Designing a minibinder against a Sphingomicrobium DUF6265 family protein

The site on this DUF6265 family protein from Sphingomicrobium posed a problem of mixed chemistry. Methionines, valines and aromatic rings shared its strands and loops with glutamates and arginines, so a binder had to cover nonpolar surface while accommodating charges of both signs.

Target sequence: MMALGLALALHSAVVIVEEAPQPIEAAAWLEGRWVGEGMGGSVEEVWSPAHGGQMVGHFTYAREGAPVFYEIMLIRPDEAGNLEFLVKHFDADFTAWEEKDEWVTFAAIPDQEYGQRLAFRGLTLVLDEEGQFTATVTMRRSDGSVSDVPFVMTRAD

Starting binder, 94 residues: EKVSIAFFKVPIKKDKDEQRYKLEKGNLSLDLIAKKNEDGNLDITATVSSPKKSETFTFTVPNEEDFEIRIYVLHFDEDDDILYQVHIPRKKKQ

Predicted complex (target, then binder):
């Protein structure tokens, strides 16, 4: 949504064009380090502050004290200006899953009111009132029913 | 609760009426059949197996170019649940 507020005076005109908030600003709460559990193991997720209209993060899944896989993630606007969530995966030995010019996309959902809930097709990020961050991956069973896989995290210093 | 995780990459060729792939990762395996349907799309039948069970799931994808099907699989040992998510990455254009 773009908002403009303008008043002009002759001979000393000052034009102030108020830019619309960038969509990534709604995801600013993600910044920082989050630790928790999901899929029967321990997880850590870290997000850098927004830069250039996007945010970069990484995720580690570990079991029995050892890493199993890593992710590098982006949240950025798609061509229509809606936020999408991009992922590349790596094995514990740093071998990439995706090729160099490939990635996974959790697509933007248009007409979404961004806030402490950020929804993508197949993934939802929620910060609750107690400060708990839940990332939920939507998966399916063979009968077609939906099953959600949560990663439940709290902010760490 | 133990969880088995598998990532399967399946290369699909545009000009095949039927193609079959068998892949293994850890204790999970994938048997995938892609068949061209009457609409010219591909009907995918994918069977994921663990030592304890097999589950079959189906979906339909466009058949416009060579592409790769990526299947992310979780198997929860105690519930004996097999969950999946399918992605088809977009190729970079020239």
């Amino acid at each position: 949504m773009m908002a403009l507020g303008l008043a002009l005076a002759l001979h000393s005109a000052v034009v102030i064009v108020e830019e619309a908030p960038q969509p990534i600003e709604a995801a600013a709460w993600l910044e920082g380090r989050w630790v928790g559990e999901g899929m029967g193991g321990s997880v850590e997720e870290v997000w850098s502050p927004a830069h250039g209209g996007q945010m970069v993060g990484h995720f580690t899944y570990a079991r029995e004290g050892a890493p199993v896989f890593y992710e590098i993630m982006l949240i950025r606007p798609d061509e229509a200006g809606n936020l999408e969530f991009l992922v590349k995966h790596f094995d514990a030995d740093f071998t990439a899953w995706e090729e160099k010019d490939e990635w996974v996309t959790f697509a933007a959902i248009p007409d979404q009111e961004y806030g402490q809930r950020l929804a993508f097709r197949g993934l939802t990020l929620v910060l609750d009132e107690e400060g708990q961050f839940t990332a939920t991956v939507t998966m399916r069973r063979s009968d077609g029913s939906v099953s959600d896989v949560p990663f439940v995290m709290t902010r760490a210093d | 609760e133990k969880v088995s995780i598998a990532f399967f990459k399946v290369p699909i060729k545009k000009d095949k009426d039927e193609q079959r792939y068998k892949l293994e990762k850890g204790n999970l395996s994938l048997d995938l059949i892609a068949k061209k349907n009457e609409d010219g799309n591909l009907d995918i039948t994918a069977t994921v197996s663990s030592p304890k069970k097999s589950e079959t799931f189906t979906f339909t994808v466009p058949n416009e170019e060579d592409f790769e099907i990526r299947i992310y699989v979780l198997h929860f040992d105690e519930d004996d649940d097999i969950l999946y998510q399918v992605h088809i990455p977009r190729k970079k254009k020239q």

Structures and outcomes alike were computed, with the effect of each change inferred from a predicted interface rather than measured. Each variant was made from the running best and compared with it. Changed positions always belong to the binder.

1. E1→D/V3→S altered the binder's N-terminus, where E1 grazed target G40 and R63 and V3 rested against target M39. The pair was predicted to be neutral and was not kept. Neither new residue held a consistent contact, but binder F76 reached target M39 and binder K2 met target E64, which may have offset the loss of the valine.

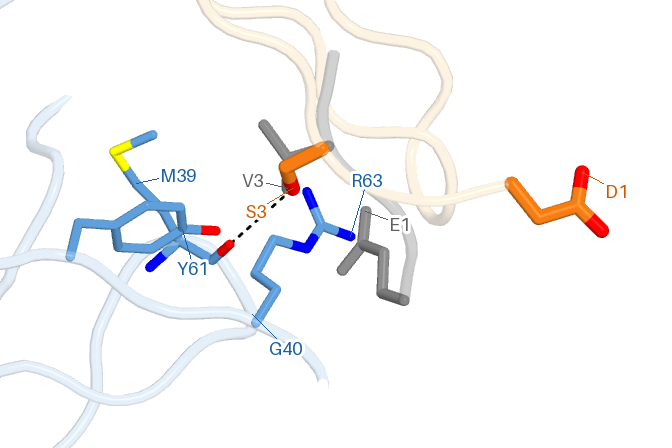
E1→D/V3→S near target M39, G40 and R63, with old side chains gray, new ones orange and target residues blue. These views use one predicted model apiece and draw its polar contacts as dashes; the text counts only contacts that most of the models share.

2. Q85→L replaced a strand 7 glutamine that hydrogen-bonded to the backbone of target T138 and lay against M139. Predicted affinity was essentially unchanged, so Q85 stayed. Leucine retained the methionine contact without the hydrogen bond, suggesting that nonpolar packing could stand in for that bond.

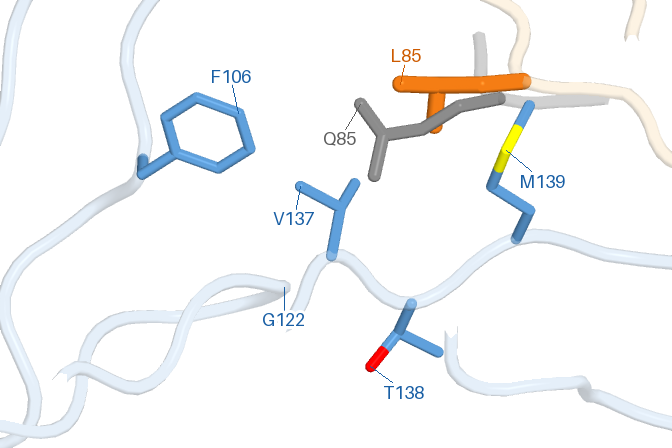
Q85→L with target G122, T138 and M139.

3. D81→W/L83→W put two tryptophans into strand 7. Binder D81 had formed a salt bridge with target R141, while L83 sat among target M139, R141 and S147. This variant was expected to hurt and was dropped. The binder could not be placed reliably, so the new contacts were unknown. Lost charge pairing and excess bulk were both plausible causes.

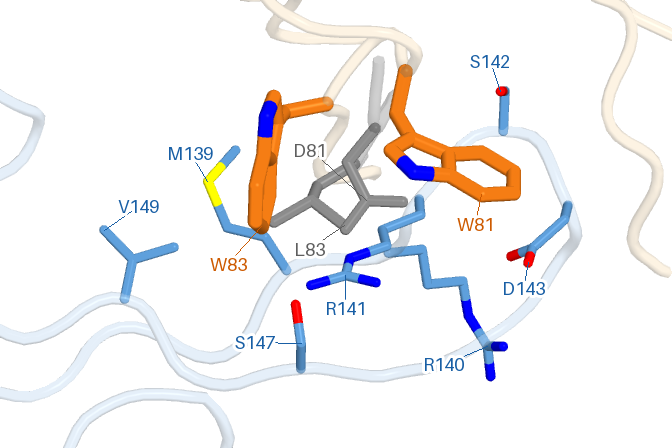
D81→W/L83→W with target M139, R141 and S147.

4. F7→I/L83→Y removed the strand 1 ring that touched target W97 and added a ring where leucine met target M139, R141 and S147. Predicted affinity decreased sharply, and the starting design remained the running best. No dependable arrangement emerged. Both variants with an aromatic residue at binder position 83 had fared badly, hinting at limited room, although each carried a second change.

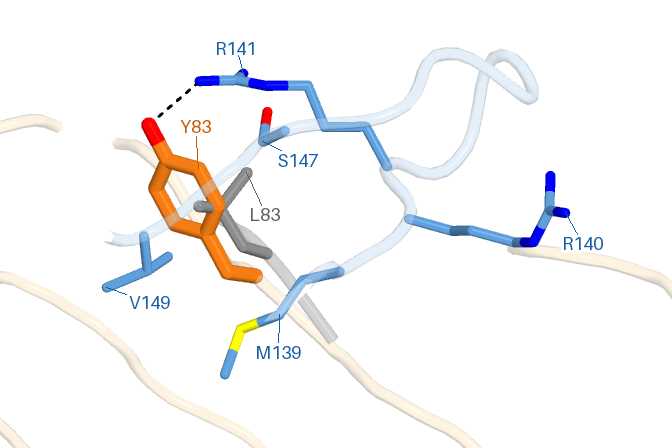
L83→Y with target M139, R141, S147 and V149.

5. E55→Y/Y72→P changed strands 5 and 6. Binder E55 had hydrogen-bonded to target S142, and Y72 had contacted target H89, W97 and V104 while hydrogen-bonding to E98. The combination was predicted to be deleterious and was discarded. Its binding geometry was uncertain. Proline lacks a backbone NH and often disrupts strands, but its effect could not be separated from that of the new tyrosine.

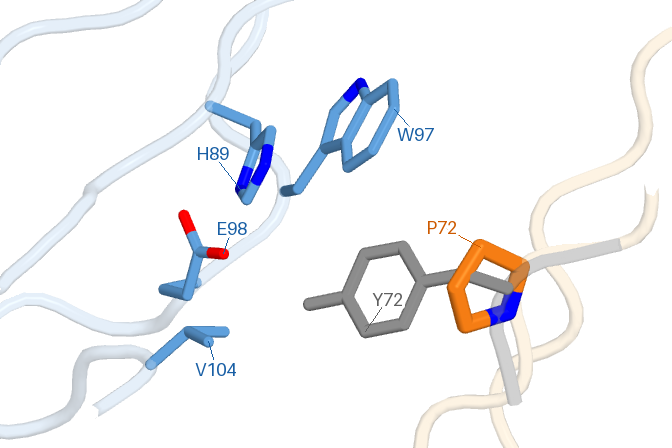
Y72→P with target H89, W97, E98 and V104.

6. E1→F/H87→F replaced the terminal glutamate, which skimmed target G40 and R63, and a strand 7 histidine lying against target V104 and F106. Predicted affinity increased, making this the running best. Binder F1 covered target M39 and G40, F87 rested on target V104, and binder F76 also reached M39. Better matching of nonpolar surfaces was a likely reason, though this comparison alone could not say which phenylalanine mattered.

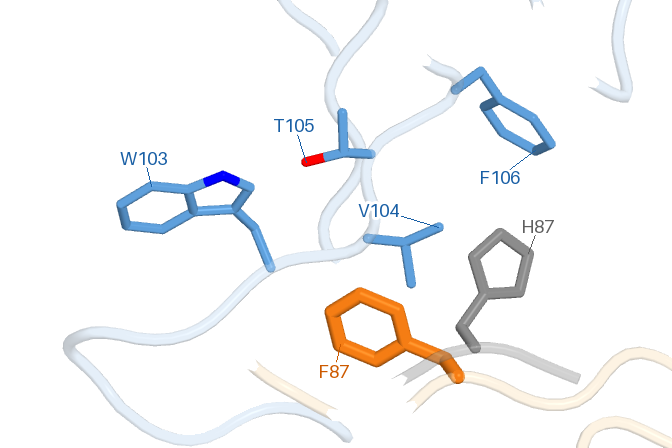
H87→F with target V104, T105 and F106.

7. R70→Q removed the charge from a strand 6 residue that formed a salt bridge with target E102. The change was predicted to be beneficial and was carried forward. Glutamine hydrogen-bonded to the same glutamate, while binder Q85 gained a bond to the backbone of target G122 and binder F87 reached target T105. Exposed salt bridges often contribute little, and the shorter side chain may have let the neighboring strand settle better.

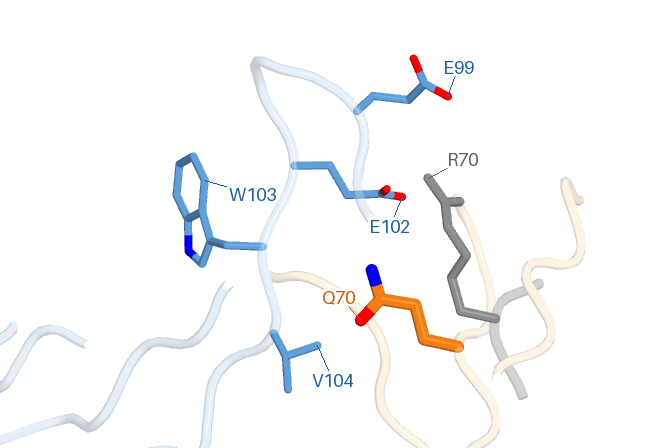
R70→Q with target E99, E102 and W103.

8. D81→E lengthened the strand 7 acid paired with target R141 by one methylene. It was predicted to be tolerated, without a gain, and D81 was retained. The salt bridge persisted, presumably because the flexible arginine could accommodate either length.

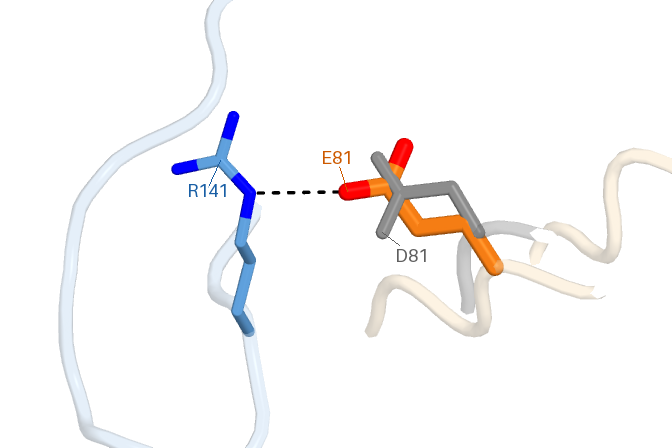
D81→E beside target R141.

9. I82→L/L83→P changed adjacent strand 7 residues. Binder I82 had only brushed target R140 and R141, whereas L83 nestled against target M139, R141 and S147. The pair was predicted to be severely damaging and was rejected. No trustworthy placement was obtained. Proline may have both sacrificed the leucine's packing and distorted the strand beside binder Y84, whose backbone bonded to that of target R140, but it was not tested alone.

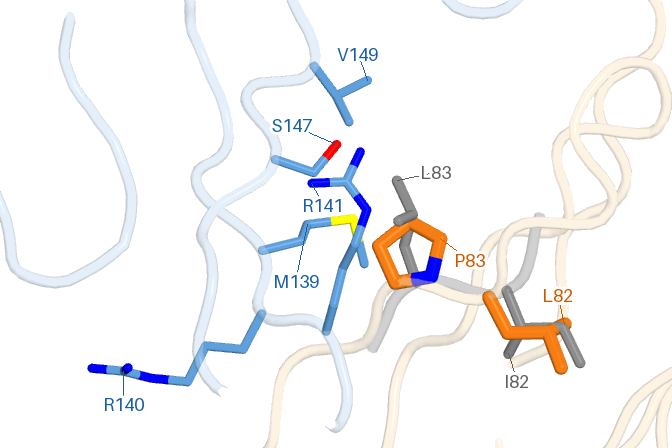
I82→L/L83→P with target M139, R140, R141 and S147.

10. E68→L replaced a strand 6 glutamate that sat close to another acid, target E102. This change was expected to help, and it joined the running best. Leucine lay against the E102 side chain, and binder Q70 added a hydrogen bond to the backbone of target W103. Relief of repulsion between like charges was the simplest explanation.

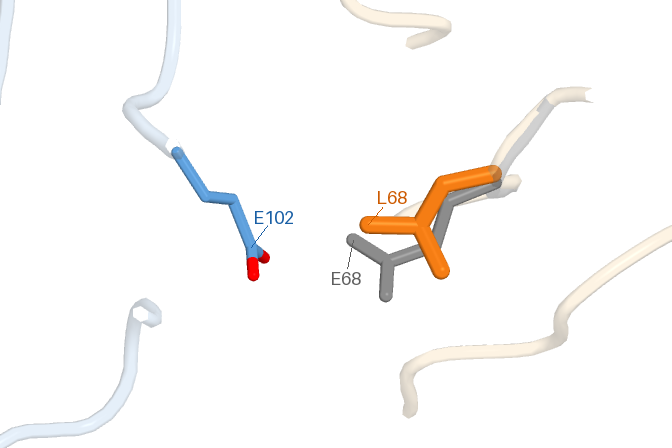
E68→L beside target E102.

11. Q70→H/L74→F introduced two rings into strand 6. Binder Q70 had hydrogen-bonded to target E102 and the W103 backbone, and L74 had fitted among target M39, M139 and V149. A large decrease in predicted affinity ruled the variant out. Histidine touched E102 but made neither bond, while phenylalanine kept the methionines and lost V149. Binder V3 and L68 also lost packing, so the rings may have unsettled the wider fit, with either one potentially responsible.

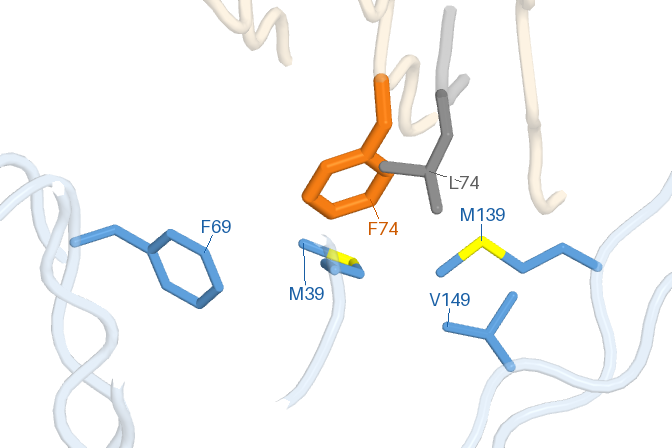
L74→F with target M39, F69, M139 and V149.

12. Q70→L/Y72→F removed two polar groups from strand 6: the amide bonded to target E102 and W103, and the hydroxyl of a tyrosine that now hydrogen-bonded to target H89 and touched W97 and V104. Together they were predicted to be deleterious, and the running best stood. The binder shifted, neither new residue found a stable partner, and binder K9 lost its links to target W97 and E99. Losing the glutamine's bonds may have allowed the slip, although that change was not isolated.

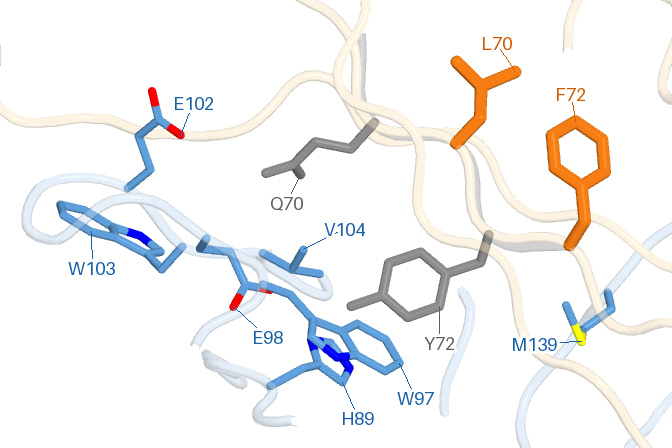
Q70→L/Y72→F with target H89, W97, E102 and W103.

13. E55→S/Y84→Q shortened the binder glutamate bonded to target S142 and replaced the strand 7 tyrosine lying along target R140 and R141. The variant was expected to hurt badly and was set aside. Serine still touched S142 without the hydrogen bond. Glutamine preserved the backbone bond to R140 but lost the packing against both arginines. Aromatic rings pair well with arginine side chains, so that loss plausibly contributed, though a cost from the serine could not be excluded.

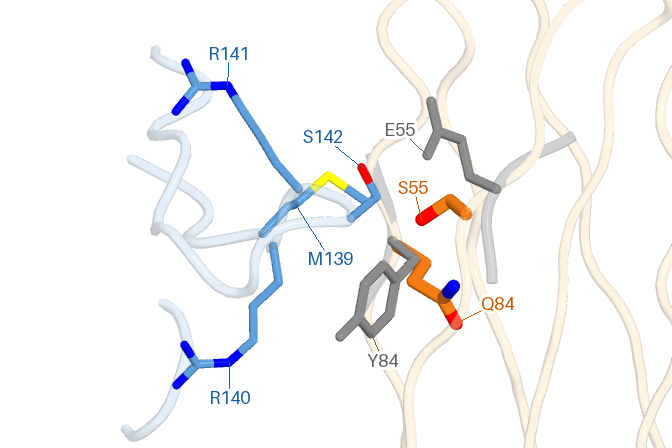
E55→S/Y84→Q with target R140, R141 and S142.

14. K9→R/E55→D conserved both charges. In strand 1, K9 had bonded to the backbone of target W97 and paired with E99 and E102, while binder E55 hydrogen-bonded to target S142. The pair was predicted to be advantageous, and both changes were kept. Arginine gave up the backbone bond but held both salt bridges and also packed against those glutamates, while aspartate simply touched S142. Binder K25 regained a salt bridge with target D91. The broad guanidinium group may have suited the acidic loop, but the credit belonged to the pair.

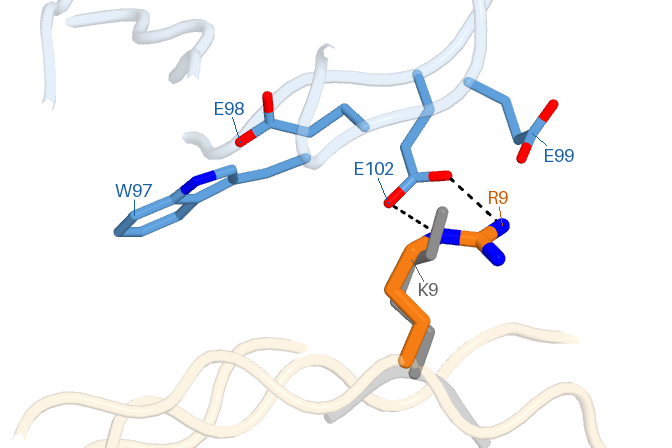
K9→R with target W97, E99 and E102.

15. V3→F enlarged a strand 1 residue that touched target M39 and made a backbone hydrogen bond to target R63. Predicted affinity decreased, so valine stayed. The ring reached target M39, Y61 and R63, but binder I5 exchanged its M39 and Y61 contacts for target W97, and binder L74 lost target V149. The phenylalanine apparently gained its contacts at its neighbors' expense.

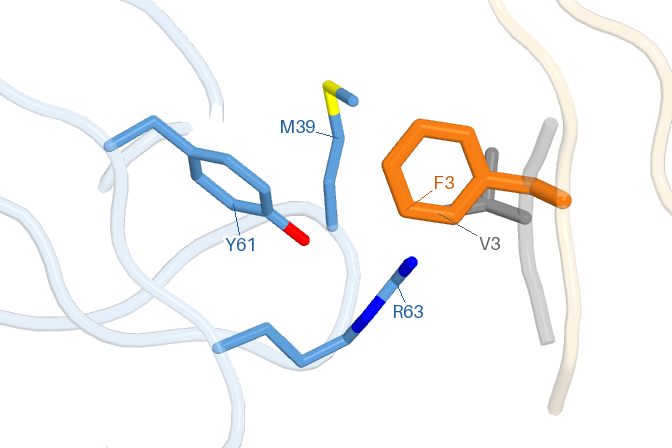
V3→F with target M39, Y61 and R63.

16. L68→I/Y72→F altered the binder leucine resting on target E102 and the tyrosine that bonded to target H89 and touched W97 and V104. The result was predicted to be beneficial and became the running best. Isoleucine only grazed E102, while phenylalanine lay against target W97 and M139. Without its hydroxyl, the ring may have been free to take a more nonpolar position. The same ring change had appeared in variant 12, but here binder Q70 remained to hold the strand.

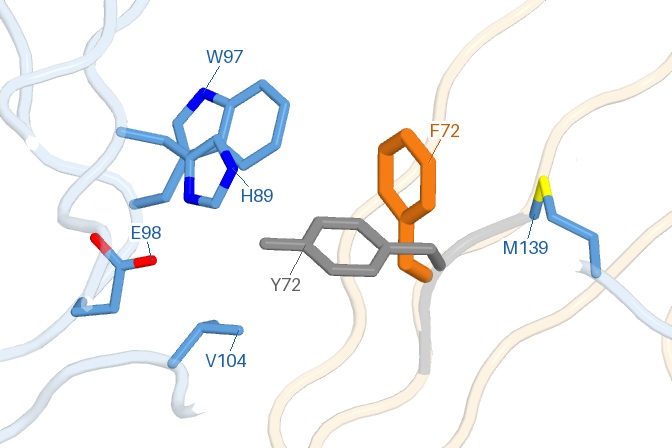
Y72→F with target H89, W97, V104 and M139.

17. I68→L/H75→Y restored leucine where isoleucine skimmed target E102, and replaced a strand 6 histidine that had no regular target partner. The combination was predicted to be neutral and was not adopted. Leucine regained closer contact with E102, and tyrosine found no lasting partner. Either aliphatic residue seemed adequate at position 68, pointing tentatively to Y72→F as the source of the preceding gain.

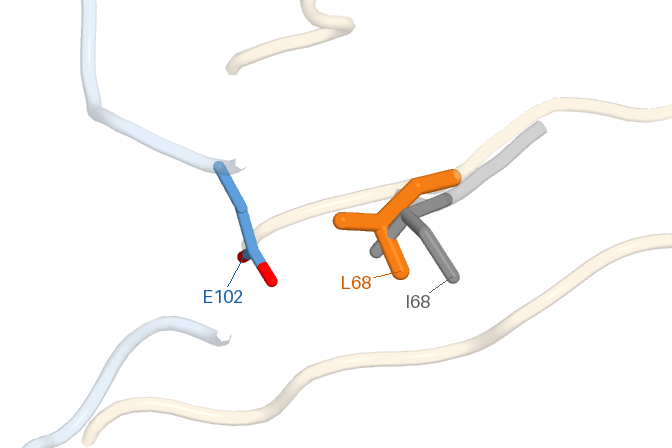
I68→L beside target E102.

18. F1→E returned the original glutamate to the binder's terminus, removing a ring that covered target M39 and G40. Predicted affinity held about level, and the running best kept F1. Glutamate made only a glancing contact with G40. The terminal ring therefore looked dispensable in this background, suggesting that H87→F had supplied most of the benefit in variant 6.

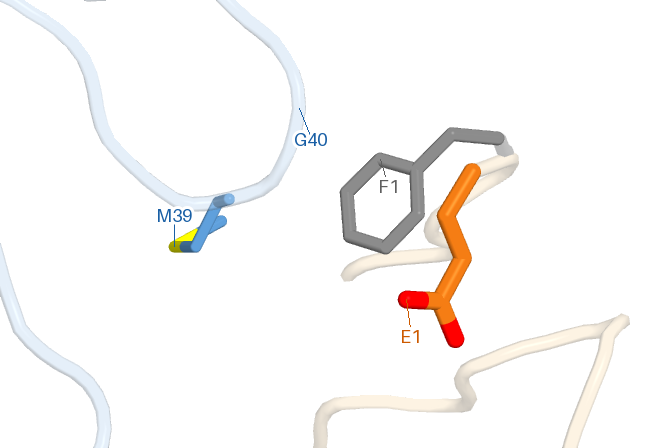
F1→E with target M39 and G40.

The best design overall was variant 16, predicted to be far better than the start. It carried E1→F/K9→R/E55→D/E68→I/R70→Q/Y72→F/H87→F.

Final sequence: FKVSIAFFRVPIKKDKDEQRYKLEKGNLSLDLIAKKNEDGNLDITATVSSPKKSDTFTFTVPNEEDFIIQIFVLHFDEDDDILYQVFIPRKKKQ

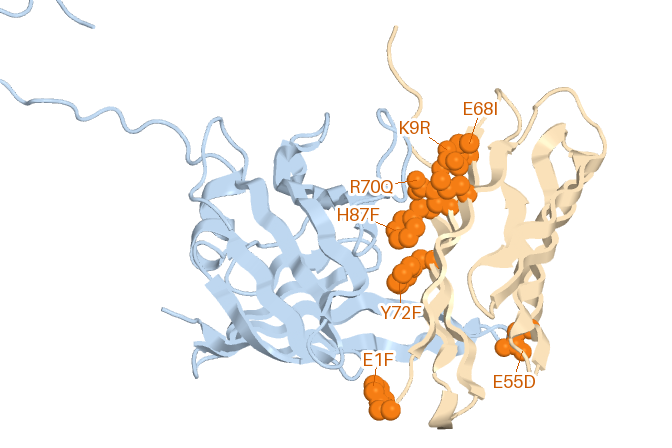
The final complex, with the target pale blue, the binder pale orange and side chains that differ from the start as orange spheres.

The predictions favored a nonpolar binder face built from strands 1, 6 and 7. Binder V3, I5, L74 and L83 supplied aliphatic packing around target M39 and M139, while binder F7, F72 and F87 covered the region of target W97, V104 and F106. Beside the target's acidic loop, the preferred binder residues were arginine at 9, glutamine at 70 and an uncharged leucine or isoleucine at 68. At target R140 and R141, the favored arrangement kept binder Y84, with its ring and backbone bond, and either acid at 81. Binder positions 1 and 85 were more permissive.

The predictions argued against an acid at binder position 68 and a bulky ring at 3. With less certainty, because the changes came in pairs, they also disfavored aromatics at 74, 81 or 83, proline at 72 or 83, loss of the rings at 7 or 84, and replacements at 70 that gave up the glutamine's hydrogen bonds.